# Mutations at the interface of a 91-residue minibinder and a DUF4280 domain-containing protein from Clostridium

Target sequence: MGVEYIVRGAVMCCSCGSCPSNIKIPISHGSYVDNVPILNKTDNTTANISTFGICILTEKPCVVSPGQWTDVQEDKLISGNPALTTNSIMFTNCGGIIRFITSGQ

Starting binder sequence: DRLLRLLMRIANDIKKAYNNPKELRKVLKKHYKRLKKSLKTEKVSRRSYRKLKNGKIILDILREKNKKDKKIQSITKRMIKLIDDKIKKVQ

In silico complex, binder last:
Amino acid sequence: MGVEYIVRGAVMCCSCGSCPSNIKIPISHGSYVDNVPILNKTDNTTANISTFGICILTEKPCVVSPGQWTDVQEDKLISGNPALTTNSIMFTNCGGIIRFITSGQ
Amino acid sequence: DRLLRLLMRIANDIKKAYNNPKELRKVLKKHYKRLKKSLKTEKVSRRSYRKLKNGKIILDILREKNKKDKKIQSITKRMIKLIDDKIKKVQ
């Protein structure tokens, strides 16, 4: 899969999680691909990222504490902030790493 | 669990250094030595085993993201080998 912008519903996995999760964006930034809202670097909250099932390190429900997206598309701003792409990753507080499996497209 | 604490520290240090290649190389070099020593002497708990697998995933991502950095490639390859060798013994 080539490098694509991330839209609502993109599938993520966490290296410490038991299940993948779909990224959410309750309120669009106003930019779309085929009428599906595009995500940006600020979409790093529990409104965007819920759970990856059971955390394999703690054996408790995976609670994602917001970190910062990195490897974002710095030259493409969505509402003033870099777009997320299939290259983007986030380090979690449990010592895992989140990456995208699909772009949502 | 001494090995688990080390593995958690390694992951955190990689997170902090991720965007600074000079610092990332320093962190990886330091922790390679610590990991090698710890894996020789420590028992591997179930949580430590899972953290080793997680660490291998992180190292694979570092290799994918830093293909042109020969130092990072060399260190991560050696760290992955240490992990793989230990996992084989536990299984």

Nothing here was measured in a laboratory: the structures were computed, and each effect was called from how a structure prediction model rated the interface.

## Charged positions facing E59 and R99

Predicted affinity for the R46->E/E64->A variant went down. Both positions lie on helix 3 of the binder, where R46 had formed a salt bridge with target E59 and E64 a salt bridge with target R99. Neither E46 nor A64 made a steady contact with the target. Binder residues I14 and R50 also lost their packing on F91 and E59, and K65 lost its H-bond to the backbone of target N87. The likely reason is charge: E46 would repel E59, and A64 has no charge to offer R99. The two mutations were made together, so their shares of the loss are unknown, and the starting design remained the best design so far.

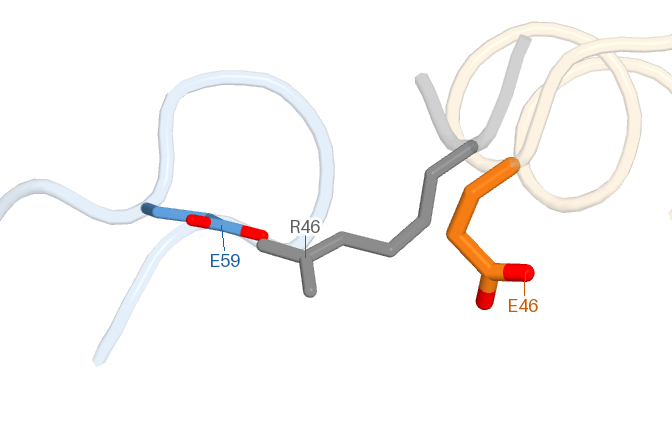
Close-up of the R46->E mutation with target residue E59 drawn; the old side chain is gray, the new one orange and the target blue. The close-ups each come from a single predicted structure, whose polar contacts are dashed; the text counts only contacts that most of the models share.

What I14->L/R50->Y/I61->E produced, where the target is concerned, was much weaker predicted binding. In the best design so far, I14 on helix 1 packed on target F91. On helix 3, R50 packed on I56 and E59, formed a salt bridge with E59 and H-bonded through its side chain to the backbone of I56, while I61 packed on I97 and R99. The model could not place the mutant reliably on the target, so its new contacts cannot be read. Losing the positive charge near E59 and putting a charged side chain beside the greasy I97 may both have hurt, but the three mutations cannot be separated. None was kept.

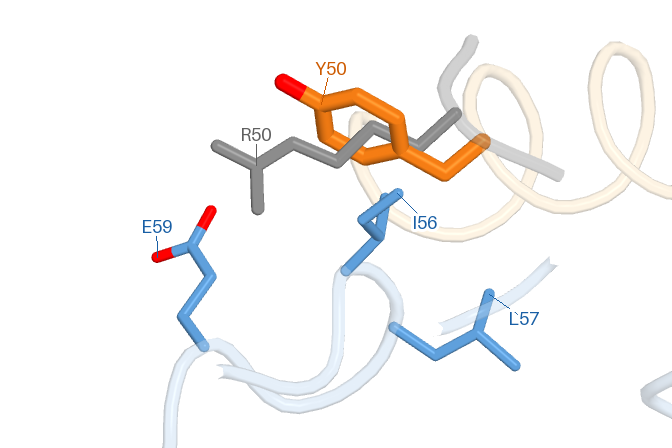
Close-up of the R50->Y mutation with target residues I56, L57 and E59 drawn.

## The loop after helix 3

K67->P against the target was favorable, as predicted by the model. K67 sat in the loop following helix 3 and had no steady contact with the target, and P67 had none either. The one recorded change was nearby, where binder K65 gained packing on target I89. Proline is more rigid than lysine and may have steadied the loop, but the contacts alone do not explain the gain. P67 was carried forward.

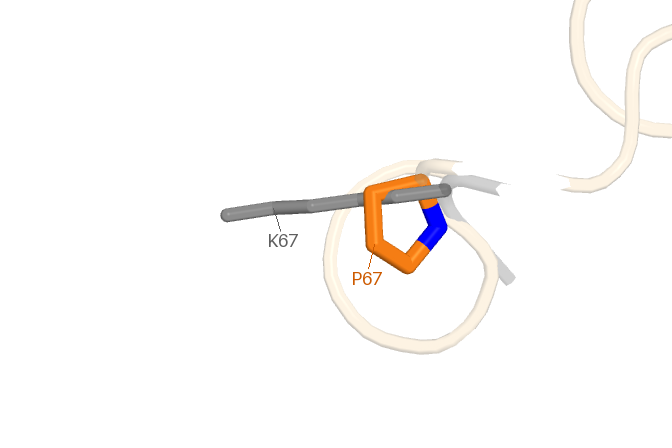
Close-up of the K67->P mutation, where no target residue is close enough to be drawn.

## The middle of helix 3 against I56 and I97

Predicted affinity for the R50->Y/I58->Q variant went down. Y50 still packed on target I56, but the salt bridge with E59 and the side-chain H-bond to the backbone of I56 were gone. I58 had been only in loose contact with F91, G95 and I97 of the target, and Q58 packed on I97. Elsewhere, binder I61 gained packing on I89, K65 came close to the like-charged R99, I14 lost F91 and Y18 lost I89. A plausible reason is that tyrosine could not replace the charge pairing of arginine with E59, although the contribution of Q58 was not isolated. The best design so far kept R50 and I58.

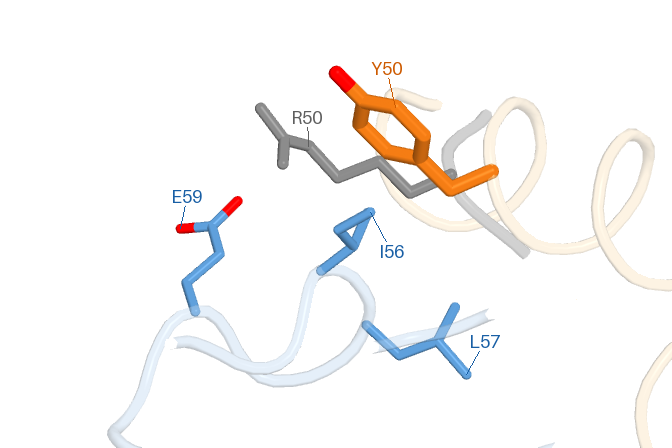
Close-up of the R50->Y mutation with target residues I56, L57 and E59 drawn.

## Helix positions away from the target

What K16->N/G55->A produced, where the target is concerned, was tighter predicted binding. K16 on helix 1 and G55 on helix 3 had no steady contact with the target, and neither did N16 or A55. No contact accounts for the gain. Alanine suits a helix better than glycine does, so A55 may have firmed up helix 3, but the pair was tested only together. Both mutations were carried forward.

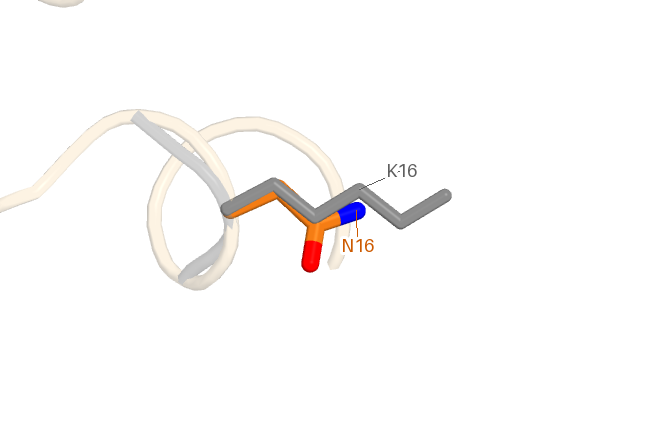
Close-up of the K16->N mutation, where no target residue is close enough to be drawn.

## Position 18 at the T70, D71, I89 and F91 site

Y18->D against the target was strongly unfavorable, as predicted by the model. Y18, on helix 1, packed on T70, D71, I89 and F91 of the target and H-bonded to D71. With D18 in its place, the model no longer gave a dependable placement of the binder. The probable cause is that aspartate removed the aromatic ring and set a negative charge near the negative D71. The best design so far kept Y18.

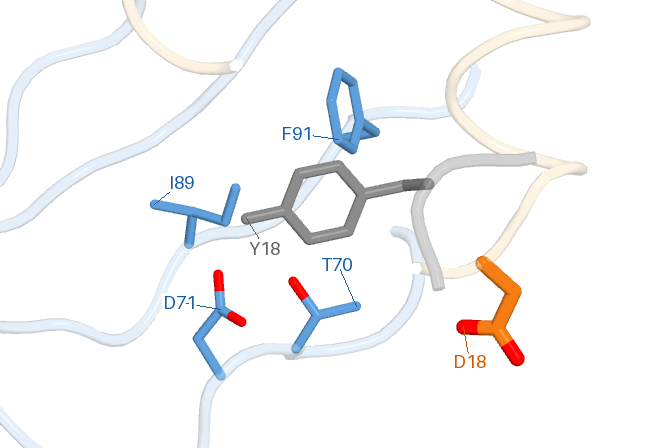
Close-up of the Y18->D mutation with target residues T70, D71, I89 and F91 drawn.

## The I56 and L57 surface, and its link to I97

Predicted affinity for the Y49->F/R50->K/K51->M variant went up. On helix 3, Y49 had no steady contact with the target, and neither did F49. R50 had packed on target E59, formed a salt bridge with it and H-bonded through its side chain to the backbone of I56; K50 gave these up and packed on I56. K51 had packed on L57, and M51 packed on I56 instead. On helix 1, binder L4 and M8 gained packing on L57, and A11 gained packing on G95. Uncharged M51 may have suited this greasy patch better than lysine, but the three mutations were not tested apart. All three were carried forward.

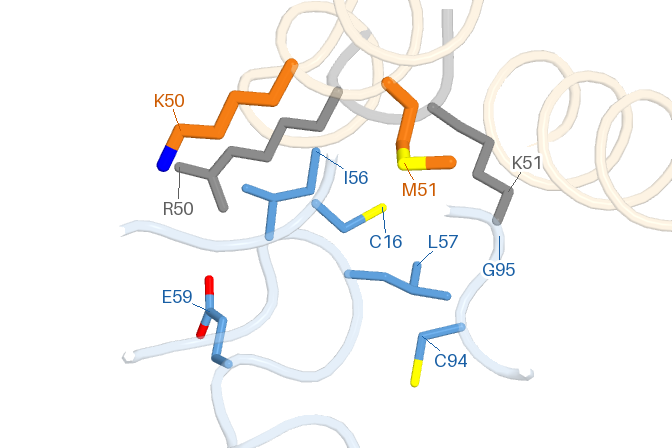
Close-up of the R50->K/K51->M mutations with target residues C16, I56, L57, E59, C94 and G95 drawn.

What M51->L/I58->L produced, where the target is concerned, was much weaker predicted binding. Both mutations exchanged one greasy side chain for another on helix 3. M51 had packed on target I56, whereas L51 packed on L57; I58 had packed on I97, and L58 packed on F91 as well as I97. On helix 1 of the binder, however, L4 lost L57, A11 lost G95 and I14 lost F91. Because greasiness hardly changed, the difference in side-chain shape is the likelier cause, though which leucine mattered more is unknown. M51 and I58 stayed in the best design so far.

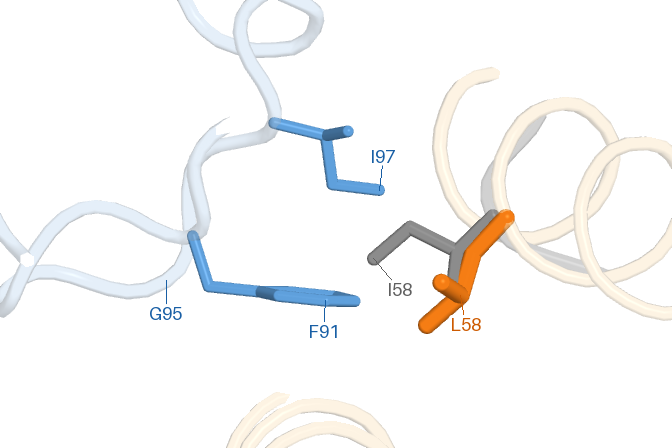
Close-up of the I58->L mutation with target residues F91, G95 and I97 drawn.

L4->F/I61->W against the target was strongly unfavorable, as predicted by the model. L4 on helix 1 had packed on target L57, and F4 did the same. I61 on helix 3 had packed on I97 and R99; W61 packed on I89, F91 and I97 but lost R99. The binder's K15 lost its H-bond to N93, and Y18 lost both its H-bond to D71 and its packing there. The large W61 may have crowded the surface that Y18 uses, but the effect of F4 was not tested separately. Neither mutation was kept.

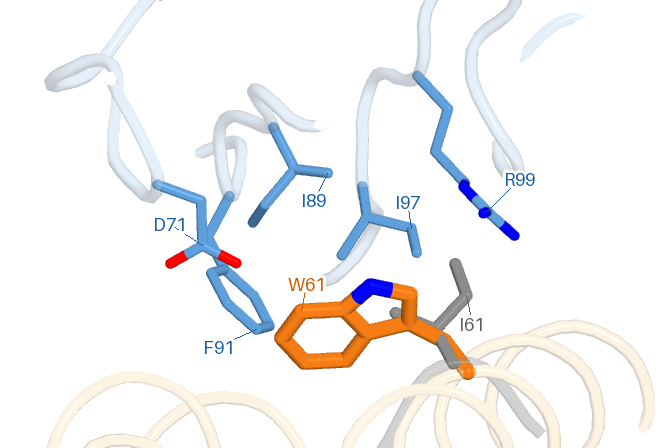
Close-up of the I61->W mutation with target residues D71, I89, F91, I97 and R99 drawn.

## Helix 1 against D71, F91 and N93

Predicted affinity for the K15->I/Y18->I variant went down sharply. In the best design so far, K15 packed on target F91 and H-bonded to N93, while Y18 packed on T70, D71, I89 and F91 and H-bonded to D71. The model found no reliable placement for the mutant. An isoleucine side chain cannot form an H-bond, so the polar partners N93 and D71 were probably left unsatisfied. The pair does not show which position cost more, and both original residues stayed.

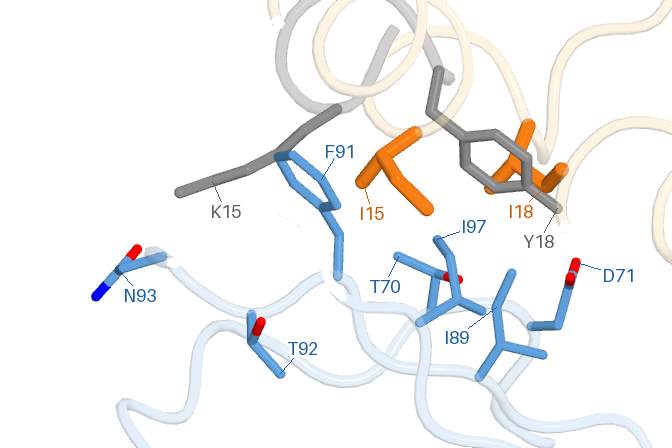
Close-up of the Y18->I/K15->I mutations with target residues T70, D71, I89, F91, T92, N93 and I97 drawn.

What Y18->L produced, where the target is concerned, was much weaker predicted binding. L18 still packed on T70, I89 and F91 of the target but lost both the packing on D71 and the H-bond to it. Binder I58 gained packing on F91, while K15 lost its H-bond to N93 and N19 its H-bond to T70. Since this mutation was made alone, the loss belongs to position 18, and it suggests that greasy contact without a polar group was not enough there. Y18 was retained.

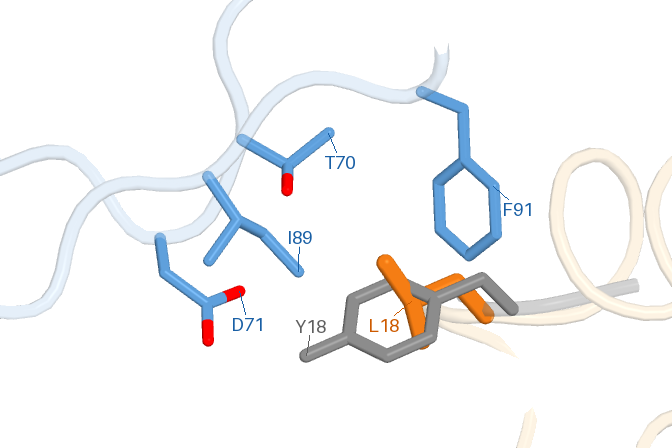
Close-up of the Y18->L mutation with target residues T70, D71, I89 and F91 drawn.

Y18->E against the target was strongly unfavorable, as predicted by the model. E18 H-bonded to target T70 and packed on T70 and F91, but it lost I89 and came close to D71, which carries the same charge. Binder I58 gained packing on F91, and N19 lost its H-bond to T70. Repulsion between E18 and D71 is a likely reason, together with the missing ring. The best design so far was unchanged.

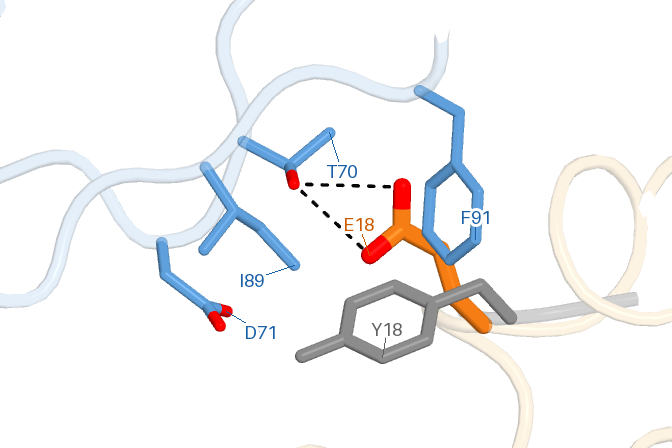
Close-up of the Y18->E mutation with target residues T70, D71, I89 and F91 drawn.

Predicted affinity for the K15->E/Y18->R variant went down sharply. The mutations replaced the lysine that packed on target F91 and H-bonded to N93, and the tyrosine that packed on T70, D71, I89 and F91 and H-bonded to D71. Again the model could not settle where the mutant sits. R18 carries a charge opposite to that of D71, so a favorable charge alone apparently did not make up for the lost tyrosine, although E15 may have added to the damage. Neither mutation was kept.

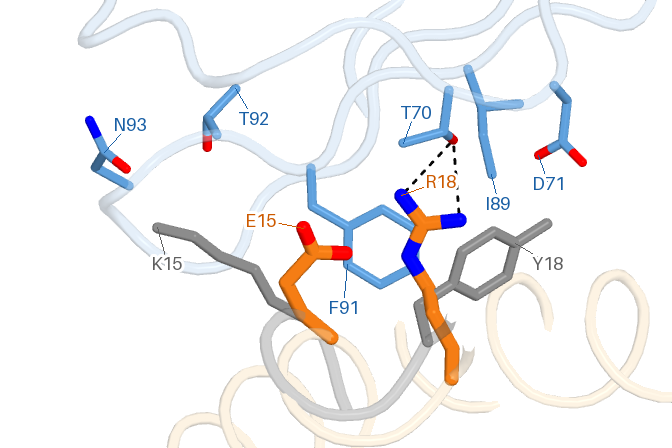
Close-up of the Y18->R/K15->E mutations with target residues T70, D71, I89, F91, T92 and N93 drawn.

What Y18->G produced, where the target is concerned, was much weaker predicted binding. G18 had no steady contact with the target, so all the packing of Y18 and its H-bond to D71 disappeared. Binder I58 gained packing on F91, but N19 lost its H-bond to T70. The simplest reading is that glycine has no side chain with which to fill the site. Y18 stayed in place.

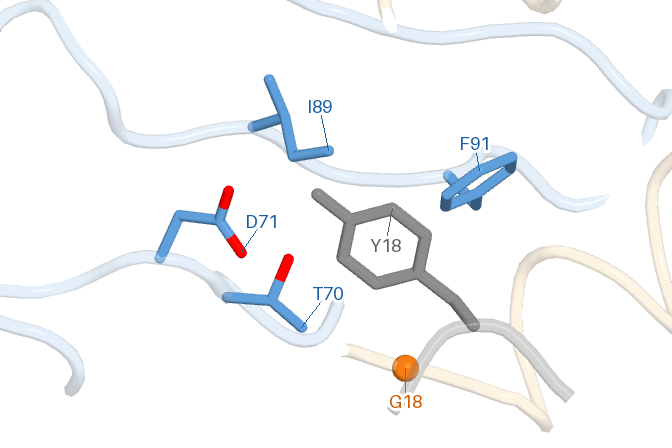
Close-up of the Y18->G mutation with target residues T70, D71, I89 and F91 drawn.

K15->R against the target had about no effect, as predicted by the model. R15 packed on target F91 and H-bonded to N93, just as K15 had. Both side chains are long and positively charged, which probably explains why one could stand in for the other. With no gain to carry forward, the best design so far kept K15.

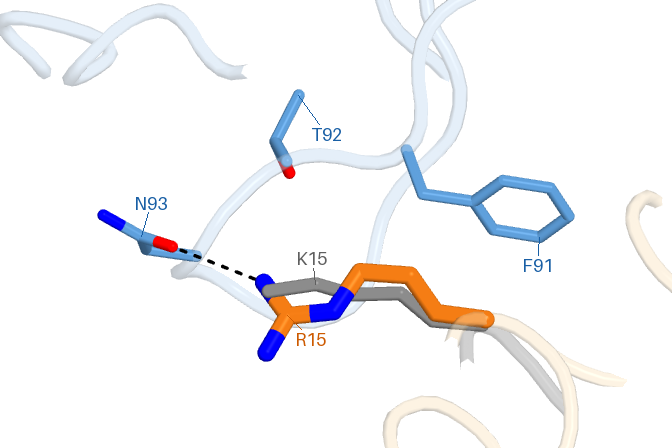
Close-up of the K15->R mutation with target residues F91, T92 and N93 drawn.

## Helix 3 from R47 to E64

Predicted affinity for the D60->E variant stayed about the same. D60 on helix 3 had no steady contact with the target, nor did E60. The mutation kept the negative charge and added only a little length, in keeping with the small effect. D60 was retained.

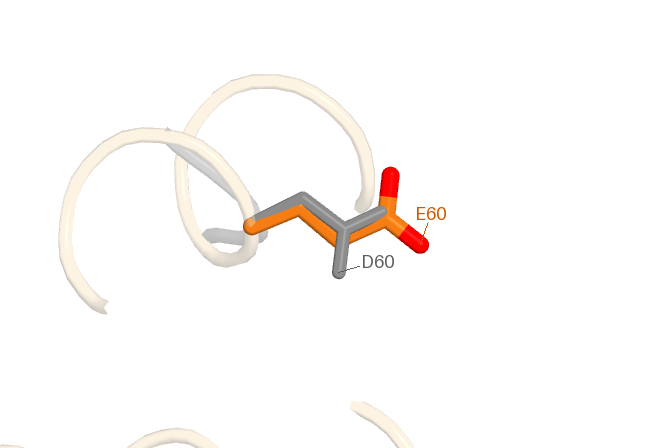
Close-up of the D60->E mutation, where no target residue is close enough to be drawn.

What R47->F/K50->N/E64->D produced, where the target is concerned, was weaker predicted binding. R47 had formed a salt bridge with target E59, while F47 packed on L57 and E59. N50 packed on I56, as K50 had. E64 had formed a salt bridge with R99, but D64 made no steady contact, perhaps because aspartate is shorter. Binder M51 shifted its packing from I56 to L57, and L4 lost L57. The loss of two salt bridges fits the result, but no single mutation can be blamed. All three were dropped.

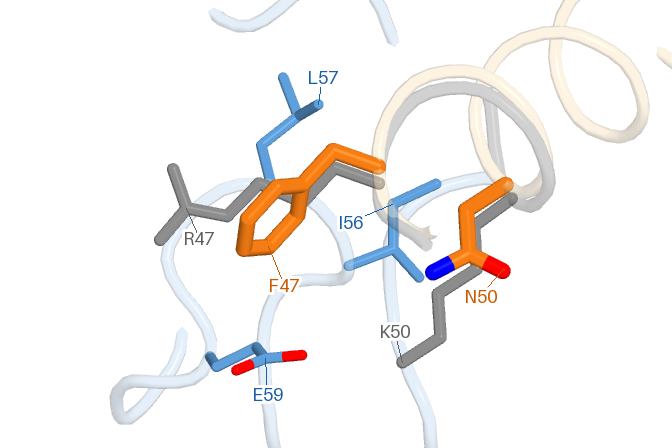
Close-up of the R47->F/K50->N mutations with target residues I56, L57 and E59 drawn.

## The final design

The overall best was the Y49->F/R50->K/K51->M mutant, which also carried K67->P and K16->N/G55->A from earlier. Its predicted binding was far better than that of the starting design, and its interface was modelled with confidence.

Final binder sequence: DRLLRLLMRIANDIKNAYNNPKELRKVLKKHYKRLKKSLKTEKVSRRSFKMLKNAKIILDILREKNPKDKKIQSITKRMIKLIDDKIKKVQ

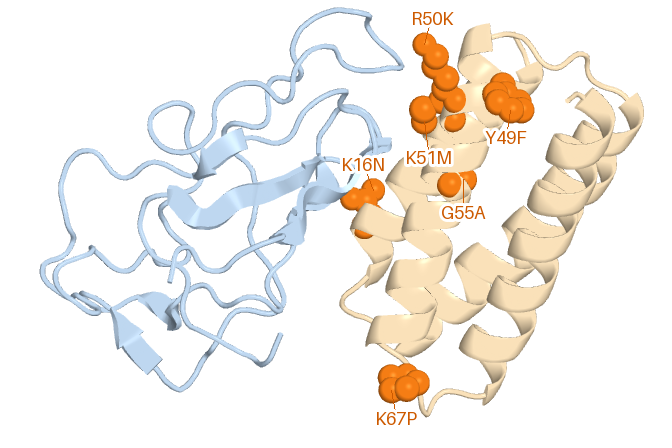
The whole final complex, with the target pale blue, the binder pale orange and the side chains that differ from the start shown as orange spheres.

## What this target wants from a binder

The predictions most clearly favor tyrosine at binder position 18, where it packs on target T70, D71, I89 and F91 and H-bonds to D71. Leucine, glutamate, aspartate and glycine each did far worse there on their own, so greasy bulk or an H-bond to T70 alone did not suffice. Phenylalanine was not tried, which leaves the separate worth of the ring and the hydroxyl open. Next to it, position 15 favors a long, positively charged side chain that reaches F91 and N93; lysine and arginine were about equal.

Around target I56 and L57, the predictions favor greasy side chains from both helices, with L4, M8 and M51 in the final design. Fit seems to matter as well as greasiness, since M51->L failed alongside I58->L. Isoleucine at positions 58 and 61 served I97, and the replacements tried there all came in losing combinations, so caution is advised rather than a firm rule.

At the charged edges, positive side chains at 46 and 47 suit E59, and glutamate at 64 suits R99. Removing these pairings went with weaker predictions, though never in isolation. Position 50 was more tolerant: lysine was accepted without the salt bridge to E59, as part of a favorable trio. A negative charge near D71 or E59 is best avoided. Finally, positions away from the target deserve attention too, because K67->P alone, and K16->N/G55->A as a pair, improved the prediction without touching the target.